Substitutions in a minibinder against bacterial TsaE

The target was TsaE, a bacterial protein that helps make the tRNA modification threonylcarbamoyladenosine. The site covered its N-terminal loop, several strands and the neighbouring helices.

Target sequence: MMNRRKITLNQQPPVITHSPAETHQWGRQFAKSLVPGTVVALYGELGAGKTHLTQGICAAFNVTEPVTSPTFTLINEYQGDLPIYHFDCYRIHSTWELIDMGAEEYFEGEGICLVEWAERVADILPPDTQHIRLEYI

Starting binder, 69 residues: MSKIIYIQPVEITEEDLENGDLFEDDLEDITEALKAGKKEFESSKYSVTFIKKGNTYYVYIVPKSFLRR

Predicted complex (target, then binder):
Amino acid sequence: MMNRRKITLNQQPPVITHSPAETHQWGRQFAKSLVPGTVVALYGELGAGKTHLTQGICAAFNVTEPVTSPTFTLINEYQGDLPIYHFDCYRIHSTWELIDMGAEEYFEGEGICLVEWAERVADILPPDTQHIRLEYI
Amino acid sequence: MSKIIYIQPVEITEEDLENGDLFEDDLEDITEALKAGKKEFESSKYSVTFIKKGNTYYVYIVPKSFLRR
């Protein structure tokens, strides 16, 4: 008979950051937990810090290119220690637009996918997606 | 100031569930919702989403205390 396991909820409590630099540093530290193939969904209104967080993550992987949200292009690709694929879904009207650009291949690949405005494409996110919500307070 | 909330799924296979793997007693209502095949579940303490892919359930548990101001 196999041993039964009891599952406990051991989630990190929310963190308050007091500046863009702190949000950047949080992203830099968070990136240490990411492995090739990870998809990270970012939620929050404009000004909540999603781009600062993304810049921190990219910095941790030694990306030296400017990191800006690809609102019109939908996907920016950066090369750091591994490929980073930066999506901005703000203007998406259906998930088909992102699928047509090959999003599922990115999500299934060996890079890190950072997906801003991920609520617009929830249906196609991998089920093991990591979720980060930022709230301006 | 910004508030950062980070949620990752708990992974439970159908084999785990058949072997009696369960959330602890204070999360028993989540276990029952999962067994009932629900896609989502709300309690006084948690907002929960279930995603099944293959033989694995991905359980996203958001404590409501994380959402308080």
């Amino acid at each position: 008979m196999m041993n039964r396991r009891k599952i406990t909820l051991n989630q990190q409590p929310p963190v308050i950051t007091h500046s863009p630099a702190e949000t950047h540093q949080w992203g830099r530290q968070f990136a240490k937990s990411l492995v090739p193939g990870t998809v990270v969904a970012l939620y929050g209104e404009l000004g909540a810090g999603k781009t600062h967080l993304t810049q921190g993550i990219c910095a941790a992987f030694n990306v030296t290119e400017p990191v800006t949200s690809p609102t019109f292009t939908l996907i920016n690709e950066y090369q750091g220690d591994l490929p980073i694929y930066h999506f901005d879904c703000y203007r998406i009207h259906s998930t088909w637009e992102l699928i047509d650009m090959g999003a599922e291949e990115y999500f299934e690949g060996e890079g890190i996918c950072l997906v801003e405005w991920a609520e617009r494409v929830a249906d196609i996110l991998p089920p093991d997606t990591q979720h980060i919500r930022l709230e301006y307070i | 100031m910004s508030k950062i909330i980070y949620i990752q799924p708990v992974e439970i296979t159908e084999e785990d569930l058949e072997n009696g793997d369960l959330f602890e007693d204070d999360l028993e209502d989540i276990t029952e919702a999962l067994k009932a095949g629900k896609k989502e579940f709300e309690s006084s303490k948690y907002s929960v989403t279930f995603i099944k892919k293959g033989n694995t359930y991905y359980v996203y548990i958001v404590p409501k205390s994380f959402l308080r101001r």

The binder's first strand lay between target strands Val15–Thr17 and Gln130–Ile137, while a binder loop ran alongside target Arg5–Thr8. All structures and outcomes here were computed, not measured, and may be mistaken. Each mutant was built on the best design so far, the template, and compared with it. Substitutions always refer to the binder.

The p.Phe23Val mutant was predicted to bind less tightly than the template. Both side chains in this loop position rested on target Ile7, but with valine, binder Glu24 lost its backbone hydrogen bond to that residue. The larger ring may have helped hold the loop in register.

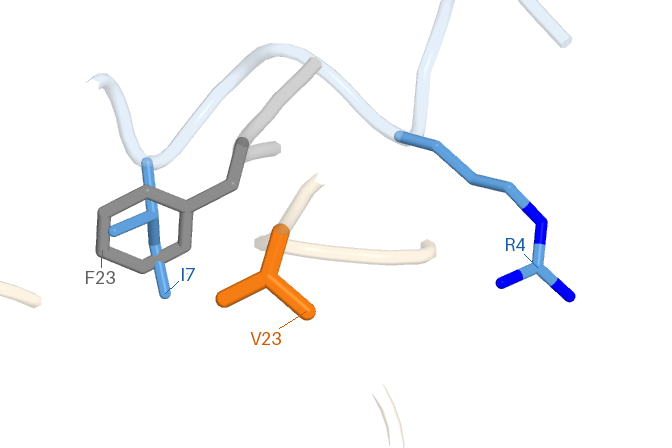
The p.Phe23Val substitution beside target Arg4 and Ile7, with the old side chain gray, the new one orange and target residues blue. In every panel, a dashed line is a polar contact in that particular model; the text counts only contacts that most of the models share.

Carrying p.Ile4Met, the binder fell far short of the template in predicted binding. The isoleucine had paired its backbone with target Val15 and nestled against target Thr17, Trp26 and Leu134. The mutant could not be placed reliably, so I could only infer that flexible, unbranched methionine suited this strand position poorly.

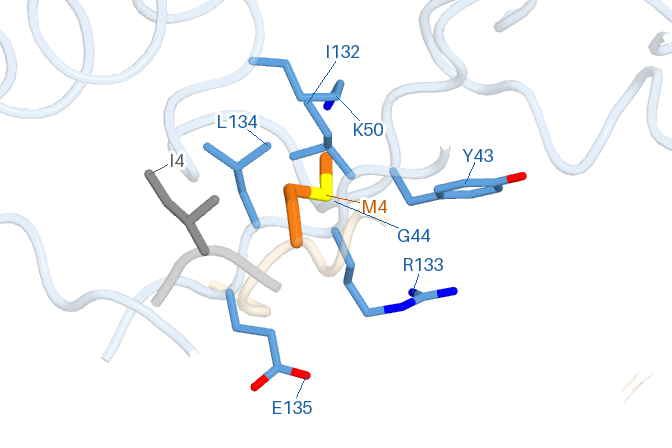
The p.Ile4Met mutant overlaid on the template's pose, near target Tyr43 and Ile132–Glu135.

As for p.Tyr60Phe, modelled binding was looser. The tyrosine, in the binder's fifth strand, had hydrogen-bonded to target His131 and the backbone of target Pro127 and Thr129. Phenylalanine kept only the packing against the histidine, which pointed to the missing hydroxyl.

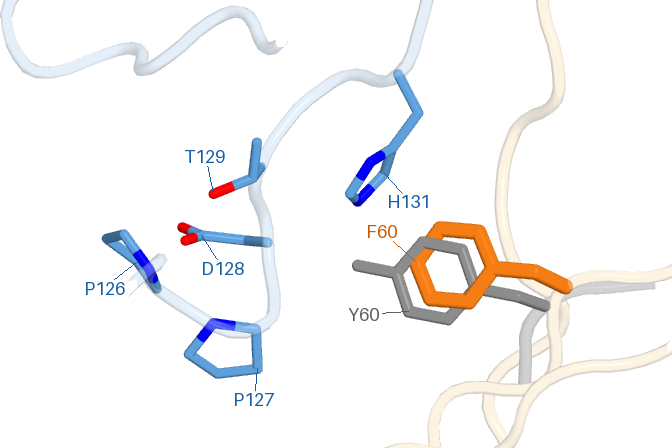
The p.Tyr60Phe substitution with target Pro127, Thr129 and His131.

The p.Tyr6Phe form had a weaker predicted grip. Its first-strand ring still sat against target Trp26 and Phe30, and now reached target Gln12 and Ile132, but the hydrogen bond to target Gln130 was gone. The new hydrophobic contact apparently did not compensate.

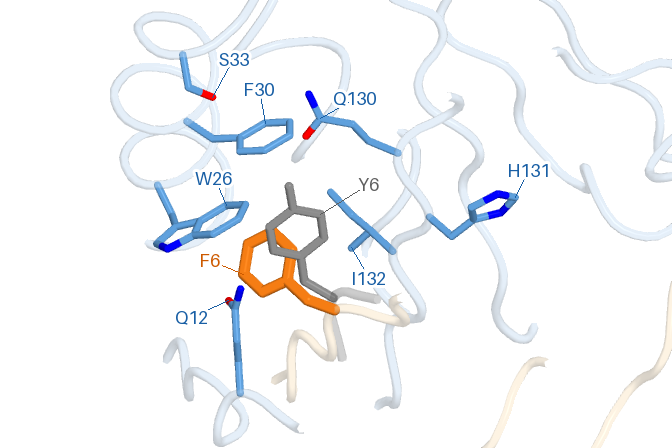
The p.Tyr6Phe substitution with target Trp26, Phe30 and Gln130.

For p.Lys3His, the computed consequence was a large loss in binding. The lysine had stretched across target Pro14, Ile16 and Ile137, its backbone paired with target Glu135. No trustworthy complex emerged, though a short, rigid ring plausibly fitted that surface worse than a long, flexible chain.

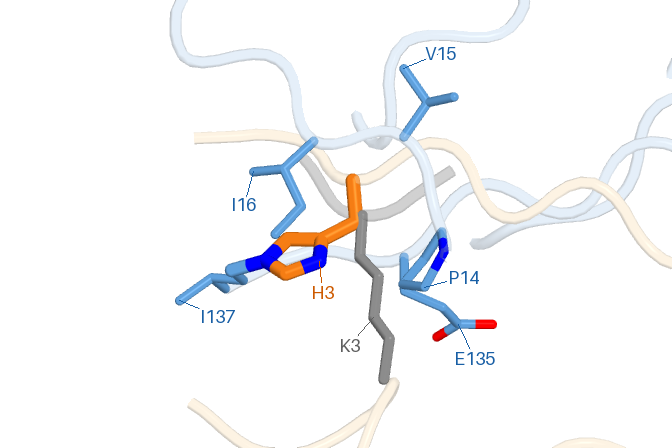
The p.Lys3His substitution with target Pro14, Ile16, Glu135 and Ile137.

With p.Tyr6Arg, the prediction was reduced affinity. Arginine preserved the hydrogen bond to target Gln130 and contact with target Phe30, but no longer leaned on target Trp26. Together with the phenylalanine mutant, this suggested that the position needed both an aromatic ring and a polar tip.

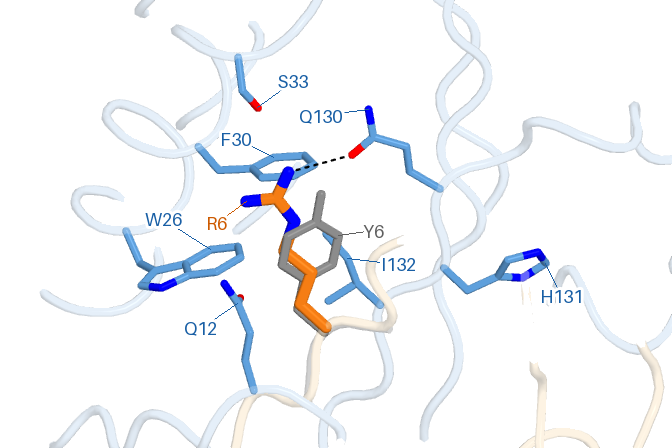
The p.Tyr6Arg substitution with target Trp26, Phe30 and Gln130.

The complex containing p.Asp21Tyr and p.Leu27Trp was modelled as weaker than the template's. The loop aspartate had made a salt bridge and a hydrogen bond with target Arg5, which tyrosine only grazed. Tryptophan made fuller contact with target Leu9 than leucine had. Losing the charge pair was a plausible cause, but neither substitution was tested alone.

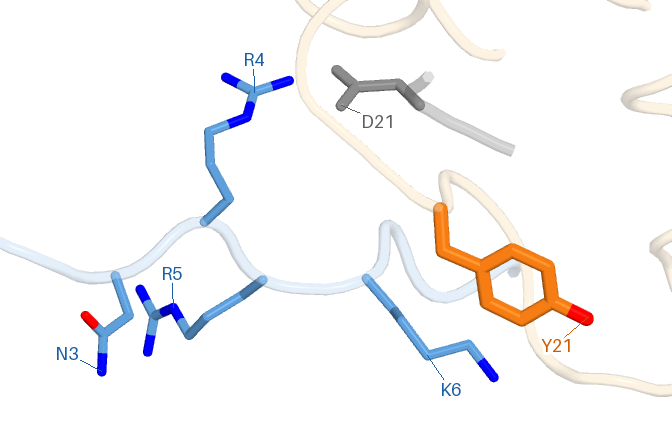
The p.Asp21Tyr substitution with target Asn3–Lys6.

The binder bearing p.Asp16Asn roughly matched the template in predicted binding. Neutralising this first-helix residue removed its salt bridge to target Arg5 and left no lasting contact. That bridge seemed dispensable, perhaps because binder Asp21 also engaged the arginine.

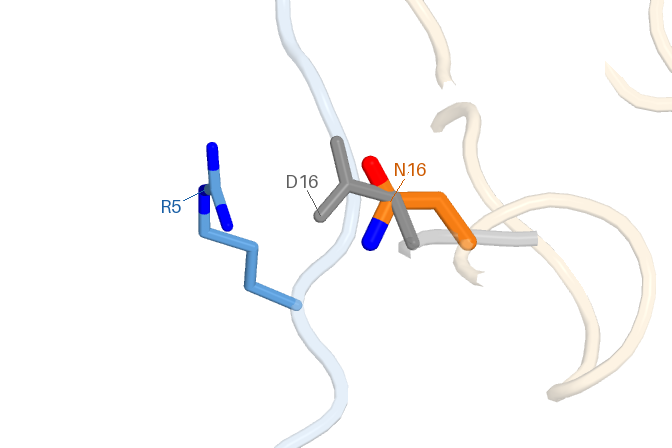
The p.Asp16Asn substitution with target Arg5.

In the case of p.Ser47Lys, computed binding was tighter. Serine, in the fourth strand, had no persistent partner, whereas lysine reached target Asp123 and formed a salt bridge. Nearby contacts also shifted, with binder Thr49 now hydrogen-bonding to the backbone of target Pro127, so the benefit may have included reseating of the sheet. This mutant became the template.

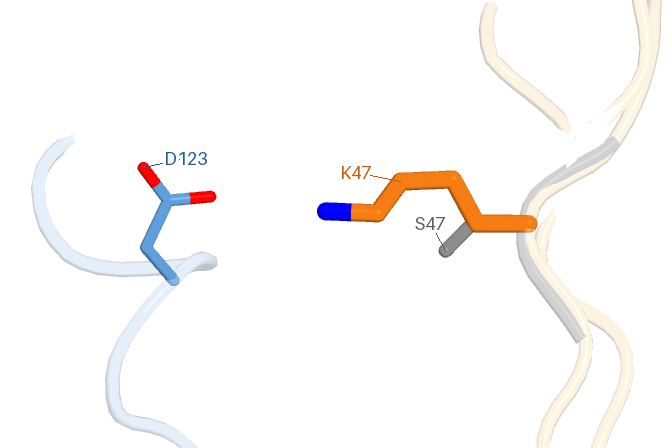
The p.Ser47Lys substitution by target Asp123, with the previous binder overlaid on the mutant's pose.

The p.Thr49Ser form was expected to hold the target about as tightly as the template. Serine stayed against target Pro127 without the hydrogen bond, suggesting that this newly acquired bond contributed little. Threonine was retained.

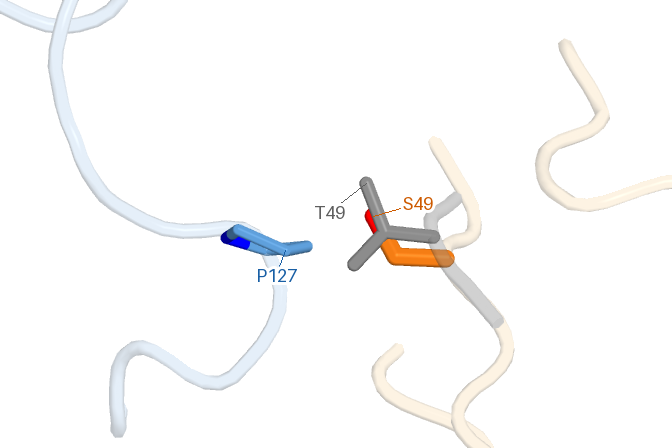
The p.Thr49Ser substitution with target Pro127.

Combining p.Pro9Glu and p.Ile12Ala brought a steep drop in predicted binding. The loop proline had only brushed target Gln130, while the second-strand isoleucine had packed against target Ile7. The mutant gave no dependable pose. Lost rigidity or lost hydrophobic bulk could have been responsible, and the two could not be separated.

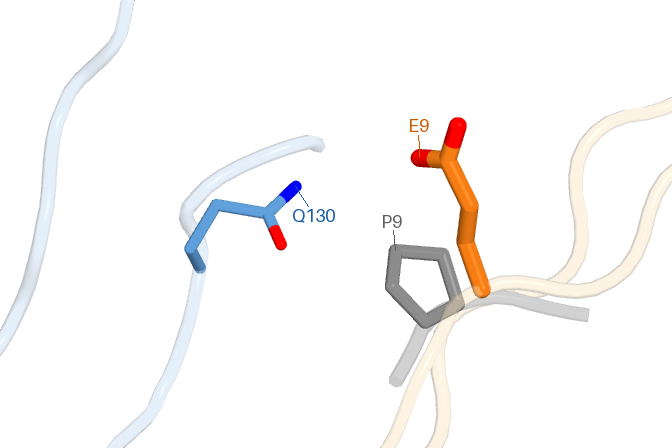
The p.Pro9Glu substitution with target Gln130.

For p.Leu22Glu, the predicted result was higher affinity. Leucine had contributed just a backbone pairing with target Ile7. Glutamate kept that, paired with the backbone of target Arg5 too, and formed a salt bridge with target Lys6. An acidic side chain made sense against this strongly basic loop, and the mutant became the template.

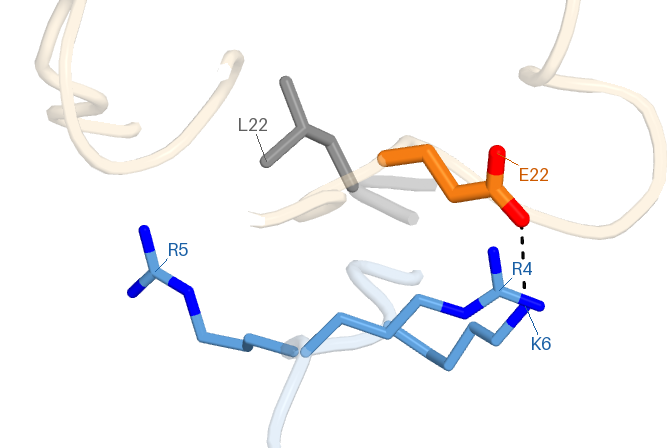
The p.Leu22Glu substitution with target Arg4, Arg5 and Lys6.

The complex with p.Ile4Thr and p.Phe66Ala was computed to be much weaker, and its arrangement was uncertain. Threonine put a polar group where isoleucine had met target Trp26 and Leu134, while alanine removed a loop ring that by then rested on target Tyr43 and Arg133. The methionine result made position 4 a suspect, but either substitution could have contributed.

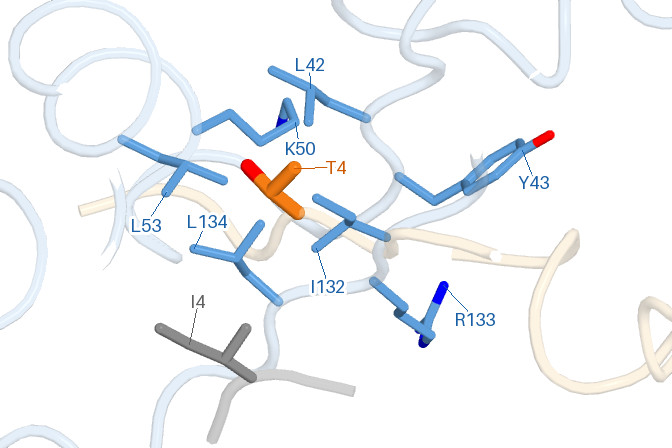
The p.Ile4Thr mutant overlaid on the template's pose, near target Leu53 and Ile132–Leu134.

Carrying p.Ile51Met, the binder was about level with the template in modelled binding. Both residues lay against target Pro127 and Asp128, so this fourth-strand position seemed less particular about shape than position 4. Isoleucine stayed.

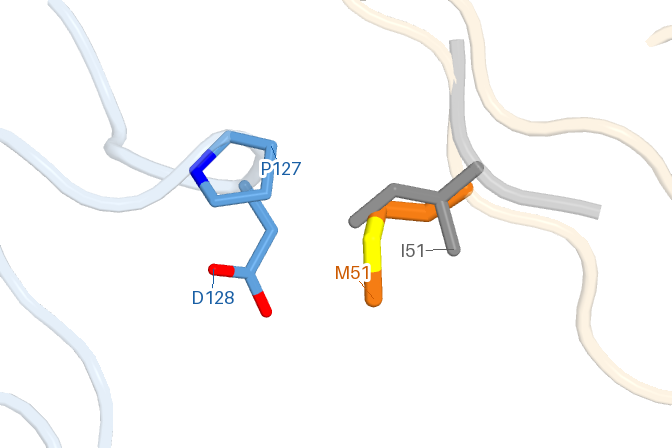
The p.Ile51Met substitution with target Pro127 and Asp128.

Turning to p.Lys3Tyr, predicted binding was looser. Tyrosine kept lysine's contacts and added packing on target Glu135, yet binder Ile7 lost its backbone pairing with target His131. With histidine also faring poorly, a ring here may have disturbed the strand, or the lysine's positive charge may have been missed.

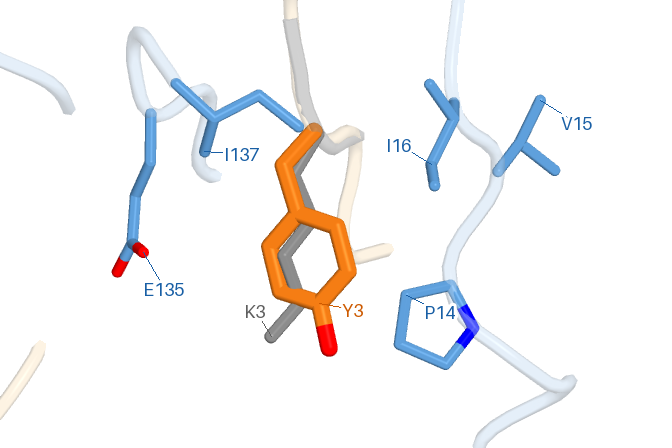
The p.Lys3Tyr substitution with target Pro14, Ile16, Glu135 and Ile137.

The p.Ser2Val form had much the same predicted grip as the template. Valine kept the strand pairing with target Thr17 and traded serine's hydrogen bond to the backbone of target Ala48 for packing on target Leu134. The exchange looked roughly even, and serine was retained.

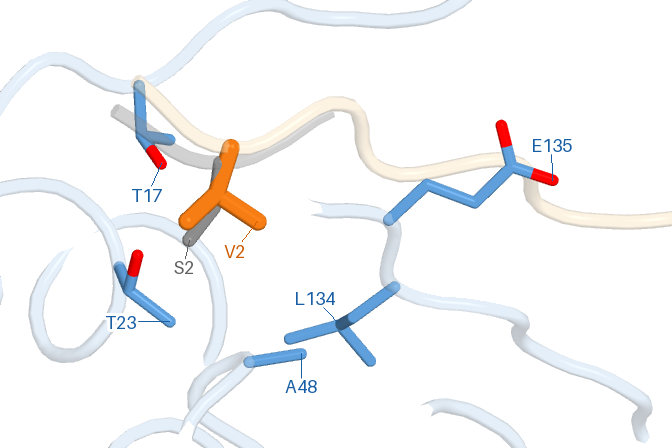
The p.Ser2Val substitution with target Thr17, Ala48 and Leu134.

Together, p.Gln8Gly and p.Phe66Trp produced a gain in computed binding. Glycine gave up glutamine's hydrogen bond to target Gln12 and scarcely reached target Gln130. Tryptophan kept phenylalanine's contacts with target Tyr43 and Arg133 and spread onto target His131 and Ile132. The broader ring was an attractive explanation, but glycine could also have relaxed the turn after the first strand. Both were carried forward.

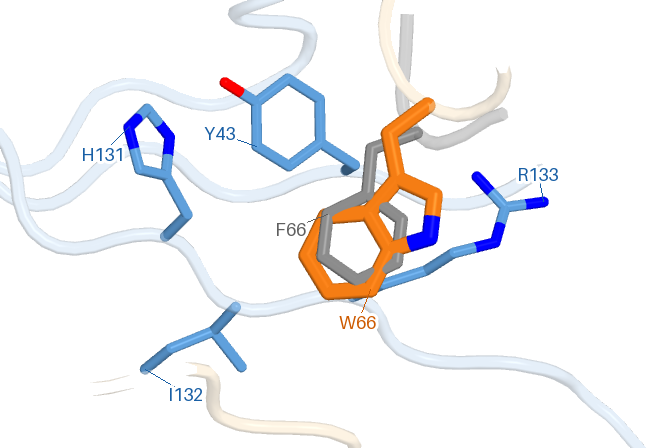
The p.Phe66Trp substitution with target Tyr43 and His131–Arg133.

That mutant was the best overall, combining p.Gln8Gly, p.Leu22Glu, p.Ser47Lys and p.Phe66Trp. It had a confidently modelled interface and far better predicted binding than the starting design.

Final binder: MSKIIYIGPVEITEEDLENGDEFEDDLEDITEALKAGKKEFESSKYKVTFIKKGNTYYVYIVPKSWLRR

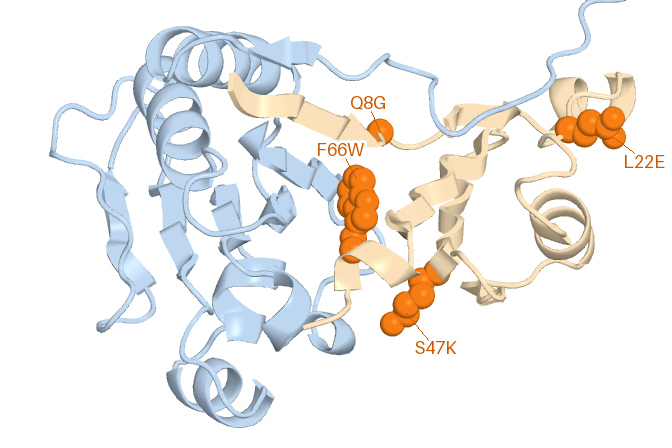
The whole final complex, with the target pale blue, the binder pale orange and side chains differing from the start as orange spheres.

The predictions favored a binder whose first strand paired with both flanking target strands. On it, they preferred long, flexible Lys3 over target Pro14, Ile16 and Ile137, branched, hydrophobic Ile4 against target Trp26 and Leu134, and Tyr6, with its ring on target Trp26 and Phe30 and its hydroxyl at target Gln130. Along the target's basic loop, they favored acidic binder Glu22 and probably Asp21, followed by bulky Phe23.

Binder Lys47 and Tyr60 were also preferred, although the former's salt bridge and the latter's hydrogen bonds were absent from the final model, leaving their roles uncertain. A large aromatic at binder position 66, beside target Tyr43, was supported only in combination with Gly8. Binder positions 2, 16, 49 and 51 tolerated the replacements tried. The predictions argued against rings at position 3, methionine at 4, removing either tyrosine hydroxyl, shrinking Phe23, and the paired replacements of Pro9 with Ile12 or Ile4 with Phe66.